# Substitutions in a nanobody against a DUF4873 protein

The target is a DUF4873 domain-containing protein from Nocardiopsaceae.

Target sequence: MSGFDDDEEEYRGEVALTPLGADGEPVAEPVAARCHVAGHFSPLTGDYRWSGRLSASPGVTAAYEDGVRTVLIRTPGGDEGVATLAGPDLWGGHPVSGVGTPPYPVPRIDLGDLLD

Starting nanobody, numbered sequentially along the chain: EVQLVESGGGLVQPGGSLRLSCAASGFTGISDFEYWVRQAPGKGLEWVATILSGNGYMYYVDSVKGRFTISRDNAKKSLYLQMNSLRAEDTAVYYCARKTSGYDYDTGEEVLRDYRGQGTLVTVSS

A model of the two together, with the target as the first chain:
């Protein structure tokens, strides 16, 4: 049995957030933040959904107050995902959620993976 | 205007192959993923396969693994489903579909829009 899950379907660490406009184009310089996100694929709906939280950051909150609601999250490994940015919670962090490609690698199950 | 148009359905014998195509037009903005669903006679919709944008991660329902392959041609804005080793239980109307996500500044809500074509019939019969 391979290791359970050091890399399974989540990321915790530093990220770069690029504020996006309604058309998906960058509208400001990237903001550094700390992030914890996790997700899963649902066979019932056929979607990959992921969500989590950015730790409190004045740069993220300033972007949110400027009207930013969509961000590109880039992890150090180079993976990227588009998320919706929610307003700050009681601790000053910001929930994020996405549908589609997450900003972290996901396991794939096929014969090649099983034979490796 | 937004359109998804499926083609490639037809009548095929068990063990045969078909390749379904889906041409997309009128889409702008962010596209999160594309997928195929099917509806067998008298049954509800069943998810078949999904391909994520970006690195092209692919997912399949267990009953089609090893027989069907989803793929995309970004230059042609087309989605494909290669169906091999077809069985009678694969008989269905097949729909291509796309989900897009974003924030609707007019309503103040997160929006997940789901688009589906009109379908193409696949009949697997002796």
């Amino acid at each position: 049995m391979s290791g359970f899950d050091d890399d399974e379907e989540e990321y915790r660490g530093e990220v770069a957030l690029t504020p996006l406009g309604a058309d998906g184009e960058p509208v400001a310089e990237p903001v550094a933040a700390r992030c914890h996100v996790a997700g899963h694929f649902s066979p019932l709906t056929g979607d990959y959904r992921w969500s989590g939280r950015l730790s409190a950051s004045p740069g993220v909150t300033a972007a949110y107050e400027d009207g930013v609601r969509t961000v590109l999250i880039r992890t150090p490994g180079g993976d990227e995902g588009v998320a919706t940015l929610a307003g700050p919670d009681l601790w000053g962090g910001h929930p994020v959620s996405g549908v589609g490609t997450p900003p972290y690698p996901v396991p794939r199950i096929d014969l090649g993976d099983l034979l490796d | 205007e937004v359109q998804l148009v499926e083609s490639g359905g037809g009548l095929v014998q068990p063990g045969g192959s078909l390749r379904l195509s889906c041409a997309a037009s009128g889409f702008t903005g962010i596209s999160d993923f594309e997928y195929w669903v099917r509806q067998a006679p008298g049954k509800g919709l069943e998810w078949v396969a999904t391909i994520l944008s970006g690195n092209g991660y692919m997912y399949y329902v267990d009953s089609v693994k090893g027989r069907f392959t989803i793929s995309r041609d970004n230059a042609k804005k087309s989605l494909y489903l290669q169906m091999n080793s077809l069985r009678a239980e694969d008989t269905a109307v097949y729909y291509c579909a796309r989900k897009t996500s974003g924030y609707d500044y007019d309503t103040g809500e997160e929006v997940l829009r789901d688009y589906r074509g009109q379908g193409t019939l696949v009949t697997v019969s002796s």

All structures and binding effects here are computed predictions, not measurements.

## p.Tyr105Lys

Does the p.Tyr105Lys candidate bind more tightly than the starting design?

Result: No, it is predicted to bind less tightly, so the start remains the incumbent, our best design so far. In the binder's CDR3 loop, Tyr105 rests against target Ala22 and Arg69. The lysine candidate cannot be placed reliably, perhaps because it trades an aromatic surface for a positive charge beside arginine.

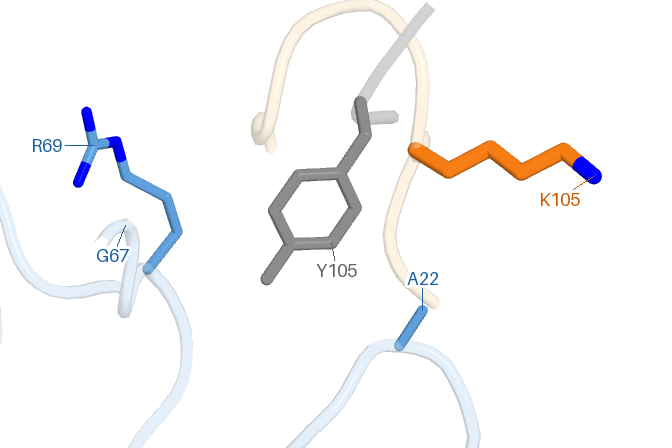
p.Tyr105Lys near target Ala22 and Arg69, with the old side chain gray, the new one orange and target residues blue. Here and below, any dashes link polar atoms that lie close in one sampled model; the description keeps to bonds found in a majority of the models.

## p.Gly29Glu/p.Ser53Lys/p.Gly54Pro

Would p.Gly29Glu/p.Ser53Lys/p.Gly54Pro compromise the binder's hold?

Result: Yes, the modelled hold weakens. In the incumbent, the Ser53 backbone hydrogen-bonds to target Thr101, Gly54 grazes that threonine, and Gly29 has no lasting contact. The candidate's position is uncertain. Proline may distort CDR2, but its effect cannot be separated from the others.

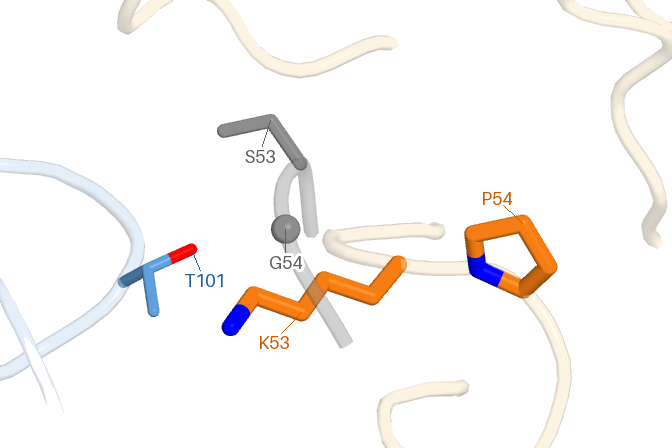
p.Ser53Lys/p.Gly54Pro beside target Thr101, overlaid on the earlier design's pose.

## p.Tyr59Val

How does p.Tyr59Val change binding?

Result: It erodes predicted binding and is dropped. Tyr59 in CDR2 lies against target Phe41. No dependable pose emerges with valine, which is probably too short to replace this pairing of aromatic rings.

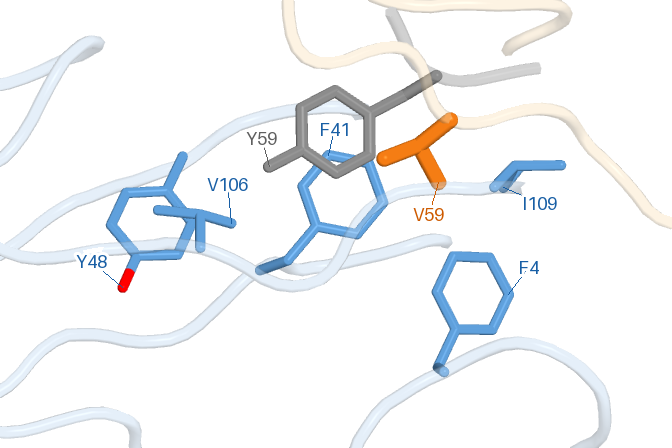
p.Tyr59Val with target Phe41, Tyr48 and Val106.

## p.Gly56Gln/p.Ser101Leu/p.Glu110Pro

Does p.Gly56Gln/p.Ser101Leu/p.Glu110Pro gain or lose affinity?

Result: It gains predicted affinity and becomes the incumbent. In CDR3, Ser101 only brushes target Val99, whereas Leu101 settles against target Val82. Pro110 keeps glutamate's contact with target Thr84, and Gln56 in CDR2 just reaches target Arg108, where glycine has no steady partner. Extra hydrophobic contact and a stiffer loop may help, but the credit belongs to the set.

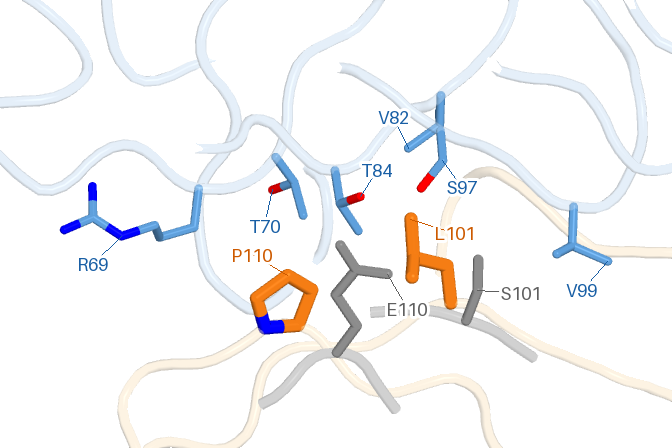
p.Ser101Leu/p.Glu110Pro with target Val82, Thr84 and Val99.

## p.Leu52Thr

What is p.Leu52Thr likely to do to binding?

Result: It is expected to diminish it greatly, so leucine stays. Leu52 in CDR2 nestles against target Tyr48 and Gly100. Threonine yields no trustworthy pose; being shorter and more polar, it plausibly covers that surface poorly.

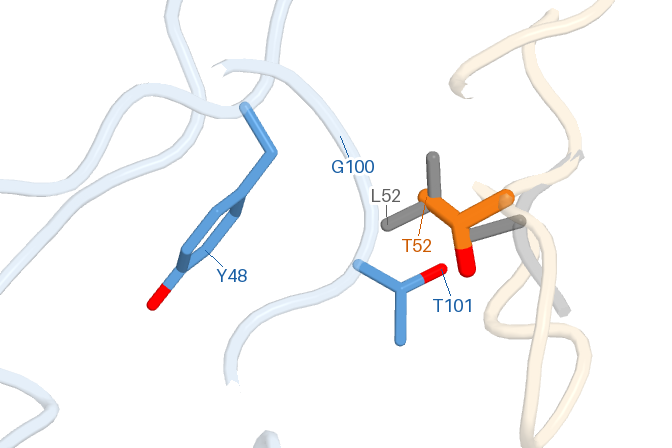
p.Leu52Thr overlaid on the earlier design's pose, with target Tyr48, Gly100 and Thr101.

## p.Met58Thr

How does p.Met58Thr affect the bound state?

Result: The modelled bound state is stabilised, and this candidate takes over as incumbent. Neither side chain at this CDR2 position makes steady target contact. Nearby, binder Gly54 gains a backbone hydrogen bond to target Thr101 and binder Asn55 leans on the same residue, while binder Leu101 leaves target Val82. The benefit may come indirectly, from how the loop sits.

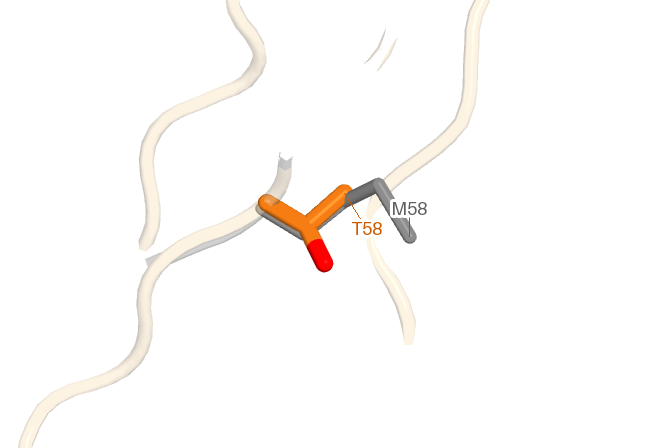
p.Met58Thr, with no target residue close enough to draw.

## p.Ile30Met/p.Ser53Tyr/p.Leu112Ile

Does p.Ile30Met/p.Ser53Tyr/p.Leu112Ile bind more tightly than the incumbent?

Result: No, its predicted binding is weaker. Binder residue 30 shifts from target Gly24 and Thr70 to Leu72 and Val82. Binder Tyr53 makes a backbone hydrogen bond to target Thr101, which the incumbent's serine only skims, and Ile112 keeps leucine's contact with target Val99.

Elsewhere, binder Leu101 gains target Val82 and Ala83, but binder Gly54, Tyr103 and Pro110 lose their respective links to target Thr101, Ala22 and Arg69. Those losses may outweigh the gains.

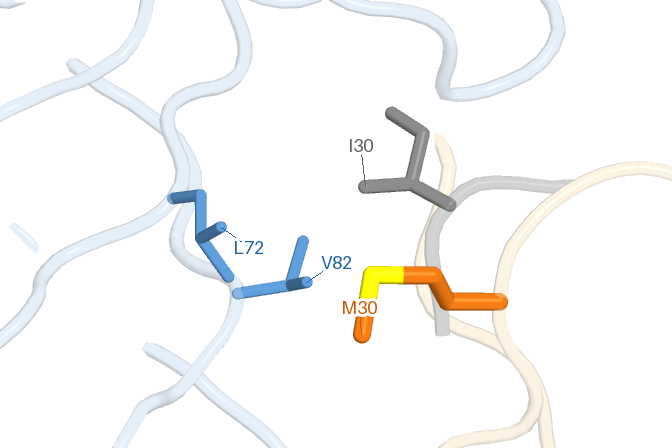
p.Ile30Met near target Leu72 and Val82, with the old binder overlaid on the new pose.

## p.Pro110Trp

Would p.Pro110Trp compromise the binder's hold?

Result: Yes, it is predicted to do so severely. The incumbent's Pro110 tucks against target Arg69, Thr70 and Thr84. The tryptophan candidate has no convincing placement, suggesting that a bulky ring crowds this site or changes the shape of CDR3.

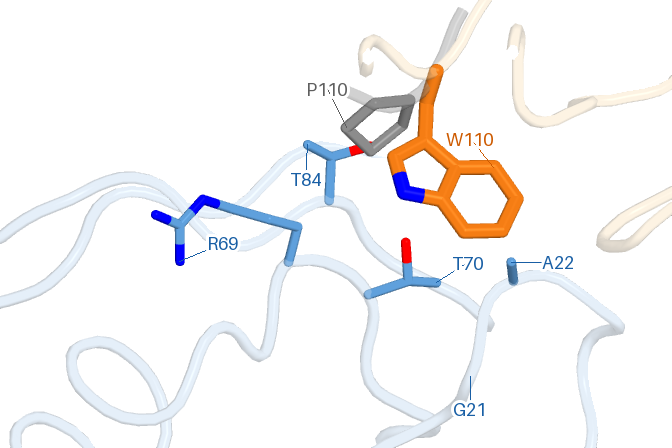
p.Pro110Trp with target Arg69, Thr70 and Thr84.

## p.Phe33His/p.Leu52Met/p.Gly54Thr

How does p.Phe33His/p.Leu52Met/p.Gly54Thr change binding?

Result: It sharply erodes computed binding. In CDR1, His33 retains phenylalanine's contacts with target Asp47, Val99 and Gly100 and adds a hydrogen bond to the target Tyr48 backbone. Binder Met52 keeps leucine's partners, while Thr54 touches target Thr101 without glycine's backbone hydrogen bond.

Binder Asp32 gains hydrogen bonds to target Thr101, but binder Ile30 and Pro110 lose target Thr70, and binder Ser31 loses target Val82. These mixed changes do not explain so large a drop, though they show that new hydrogen bonds are no guarantee of improvement.

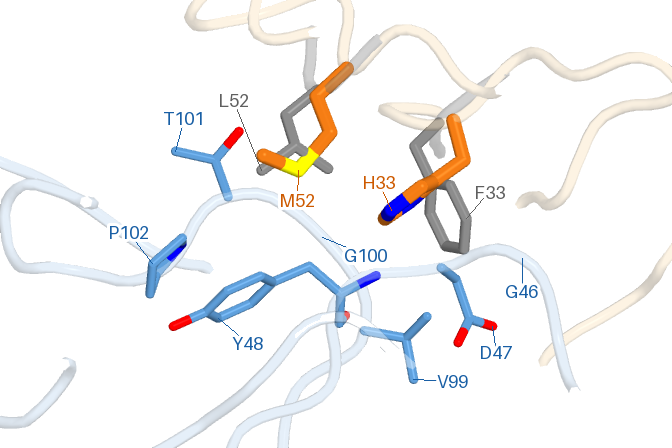
p.Phe33His/p.Leu52Met with target Asp47, Tyr48, Val99 and Gly100.

## p.Tyr59Gly

Does p.Tyr59Gly gain or lose affinity?

Result: It suffers a large loss of predicted affinity. Without a side chain, binder Gly59 scarcely reaches target Phe41. Binder Tyr57 picks up that contact but loses its hydrogen bond to the target Val106 backbone, and binder Asn55 leaves target Thr101. Together with the valine candidate, this suggests that Phe41 needs a large partner at position 59.

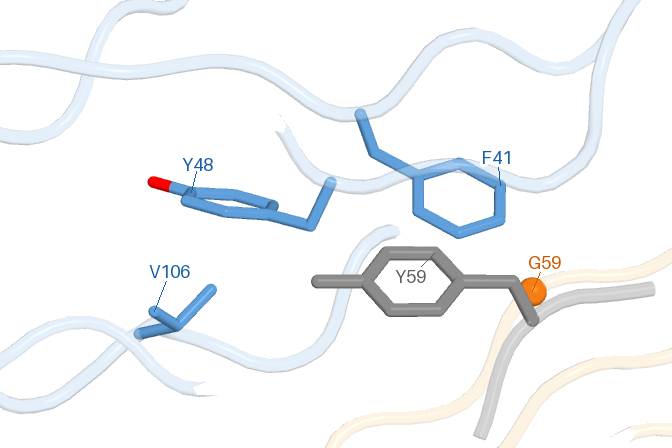
p.Tyr59Gly with target Phe41, Tyr48 and Val106.

## p.Phe33Ala/p.Gln56Gly/p.Arg113Ile

What is p.Phe33Ala/p.Gln56Gly/p.Arg113Ile likely to do to binding?

Result: It is expected to diminish it. Binder Phe33 spans target Asp47, Val99 and Gly100, whereas alanine merely grazes Asp47. Contacts with target Thr70 and Val82 also fall away. Binder positions 56 and 113 have no steady partners before or after, so the missing ring is the likeliest cause, although it is not tested alone.

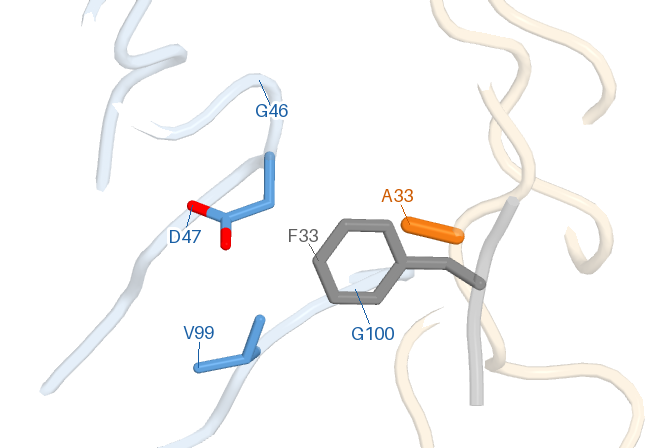
p.Phe33Ala with target Asp47, Val99 and Gly100.

## p.Tyr57Trp

What impact does p.Tyr57Trp have on the bound state?

Result: The modelled bound state is destabilised. Binder Tyr57 touches target Val106 and hydrogen-bonds to its backbone. Tryptophan spreads across target Pro102, Pro105 and Val106 but gives up that bond, while binder Ile30 and Ser31 lose target Thr70 and Val82, respectively. A broader ring apparently does not compensate.

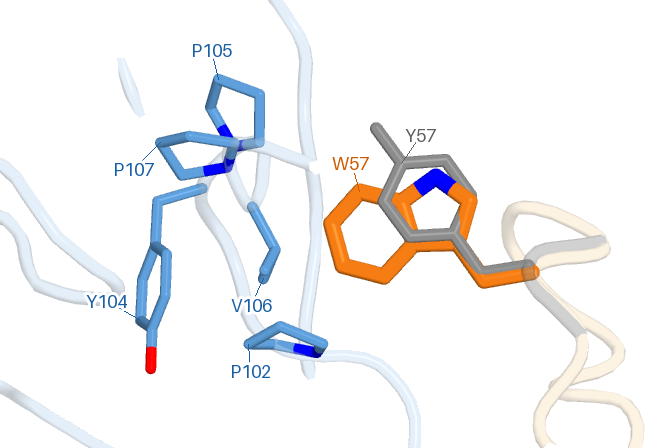
p.Tyr57Trp with target Pro102, Pro105 and Val106.

## p.Ser31Gln/p.Thr100Gln/p.Leu112Ile

Does p.Ser31Gln/p.Thr100Gln/p.Leu112Ile bind more tightly than the incumbent?

Result: No, it is predicted to bind less tightly. In the binder, Gln31 loses serine's contact with target Val82, position 100 still lacks a steady partner, and residue 112 stays against target Val99. Binder Leu101 gains target Val82 and Ala83, while contacts with target Ala22, Arg69 and Thr70 are lost. The other p.Leu112Ile candidate rearranges similarly, but neither isolates that substitution.

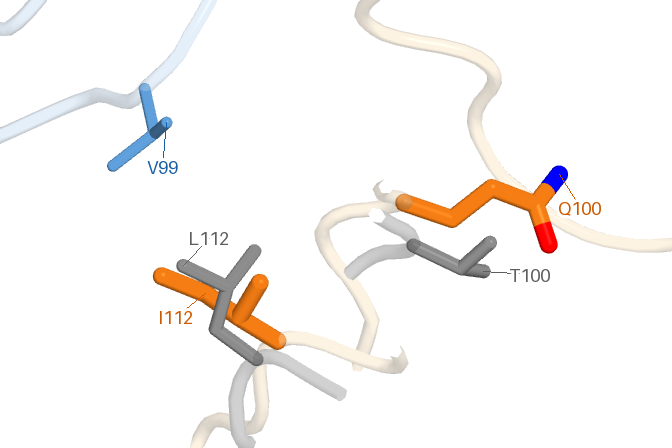
p.Thr100Gln/p.Leu112Ile with target Val99.

## p.Leu52Ser

Would p.Leu52Ser compromise the binder's hold?

Result: Yes, the computed hold is far weaker. With serine replacing the leucine that meets target Tyr48 and Gly100, the binder cannot be positioned with confidence. As with threonine, a small polar side chain seems a poor replacement for hydrophobic bulk.

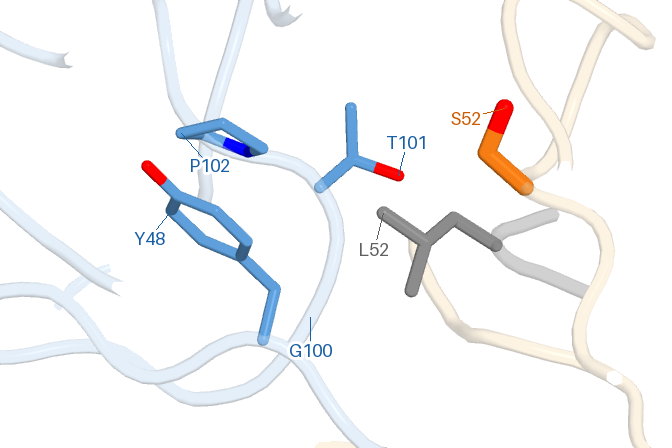
p.Leu52Ser with target Tyr48 and Gly100.

## p.Asp32Leu

How does p.Asp32Leu change binding?

Result: It boosts predicted binding and is carried forward. In the outgoing incumbent, Asp32 of CDR1 has no lasting target contact. Leucine rests against target Val99, plausibly a better match for that nonpolar side chain. Binder Gly29 and Asn55 gain backbone hydrogen bonds to target Asp23 and Thr101, respectively, although CDR1 sheds contacts with target Thr70, Val82 and Gly100.

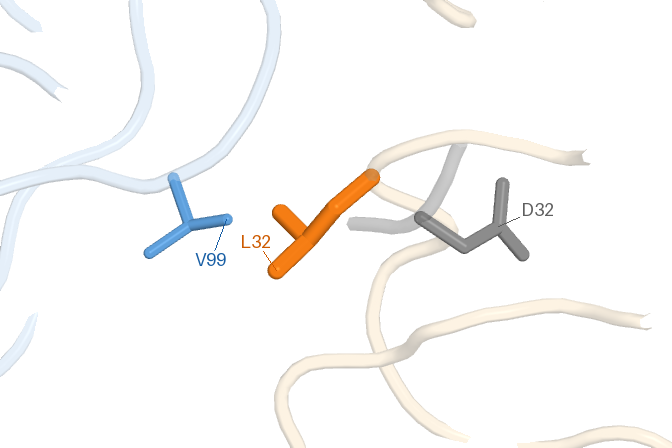
p.Asp32Leu beside target Val99.

## p.Leu32Asp/p.Gly108Asp/p.Pro110Ala

Does p.Leu32Asp/p.Gly108Asp/p.Pro110Ala gain or lose affinity?

Result: Predicted affinity falls steeply, and the incumbent stands. Binder Asp108 forms a salt bridge with target Arg69, which glycine only brushes, but binder Glu109 loses its own bridge there. Binder Ala110 keeps target Thr84 and loses Arg69.

Back as aspartate, binder residue 32 only skims target Val99, and the backbone hydrogen bonds from binder Gly29 and Asn55 disappear. This reversal probably contributes, since the opposite substitution helps on its own.

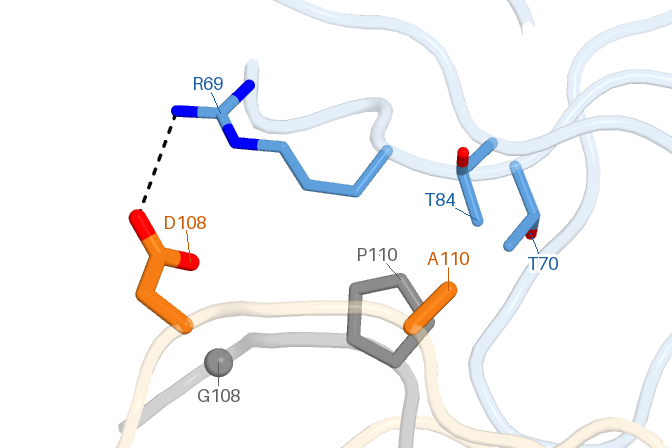
p.Gly108Asp/p.Pro110Ala with target Arg69, Thr70 and Thr84.

## The resulting design

The best candidate overall carries p.Asp32Leu/p.Gly56Gln/p.Met58Thr/p.Ser101Leu/p.Glu110Pro. It is predicted to bind far better than the start, with a confidently modelled interface.

Final sequence: EVQLVESGGGLVQPGGSLRLSCAASGFTGISLFEYWVRQAPGKGLEWVATILSGNQYTYYVDSVKGRFTISRDNAKKSLYLQMNSLRAEDTAVYYCARKTLGYDYDTGEPVLRDYRGQGTLVTVSS

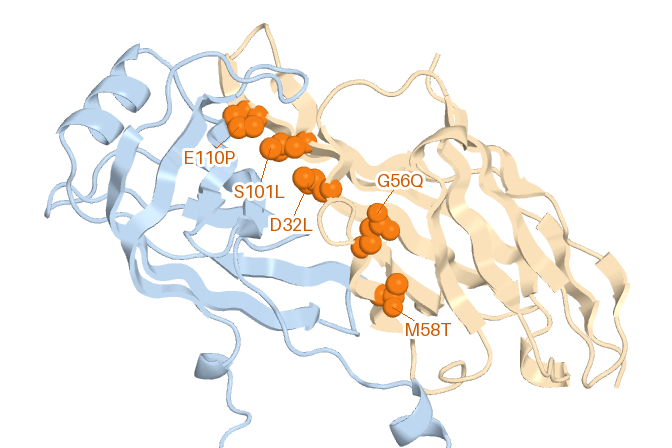
The final complex, with the target pale blue, the binder pale orange and side chains that differ from the start as orange spheres.

## What this target wants from a binder

The predictions favor hydrophobic and aromatic side chains in CDR1 and CDR2: Leu52 against target Tyr48 and Gly100, Tyr59 against target Phe41, and Leu32 and probably Phe33 against target Val99. They prefer tyrosine to tryptophan at binder position 57, beside target Val106, and threonine to methionine at 58. Binder Trp47 and Thr50 also meet target Phe41 and Gly46, though neither is varied.

Around these, the favored design makes backbone hydrogen bonds to target Asp23 and Thr101. Its compact Pro110 fits against target Arg69 and Thr84, and its Glu109 pairs with that arginine.

The predictions argue against small polar residues at binder position 52, short side chains at 59, lysine at 105 and tryptophan at 110. They also favor judging the whole interface, because a new contact can arrive with costly losses elsewhere.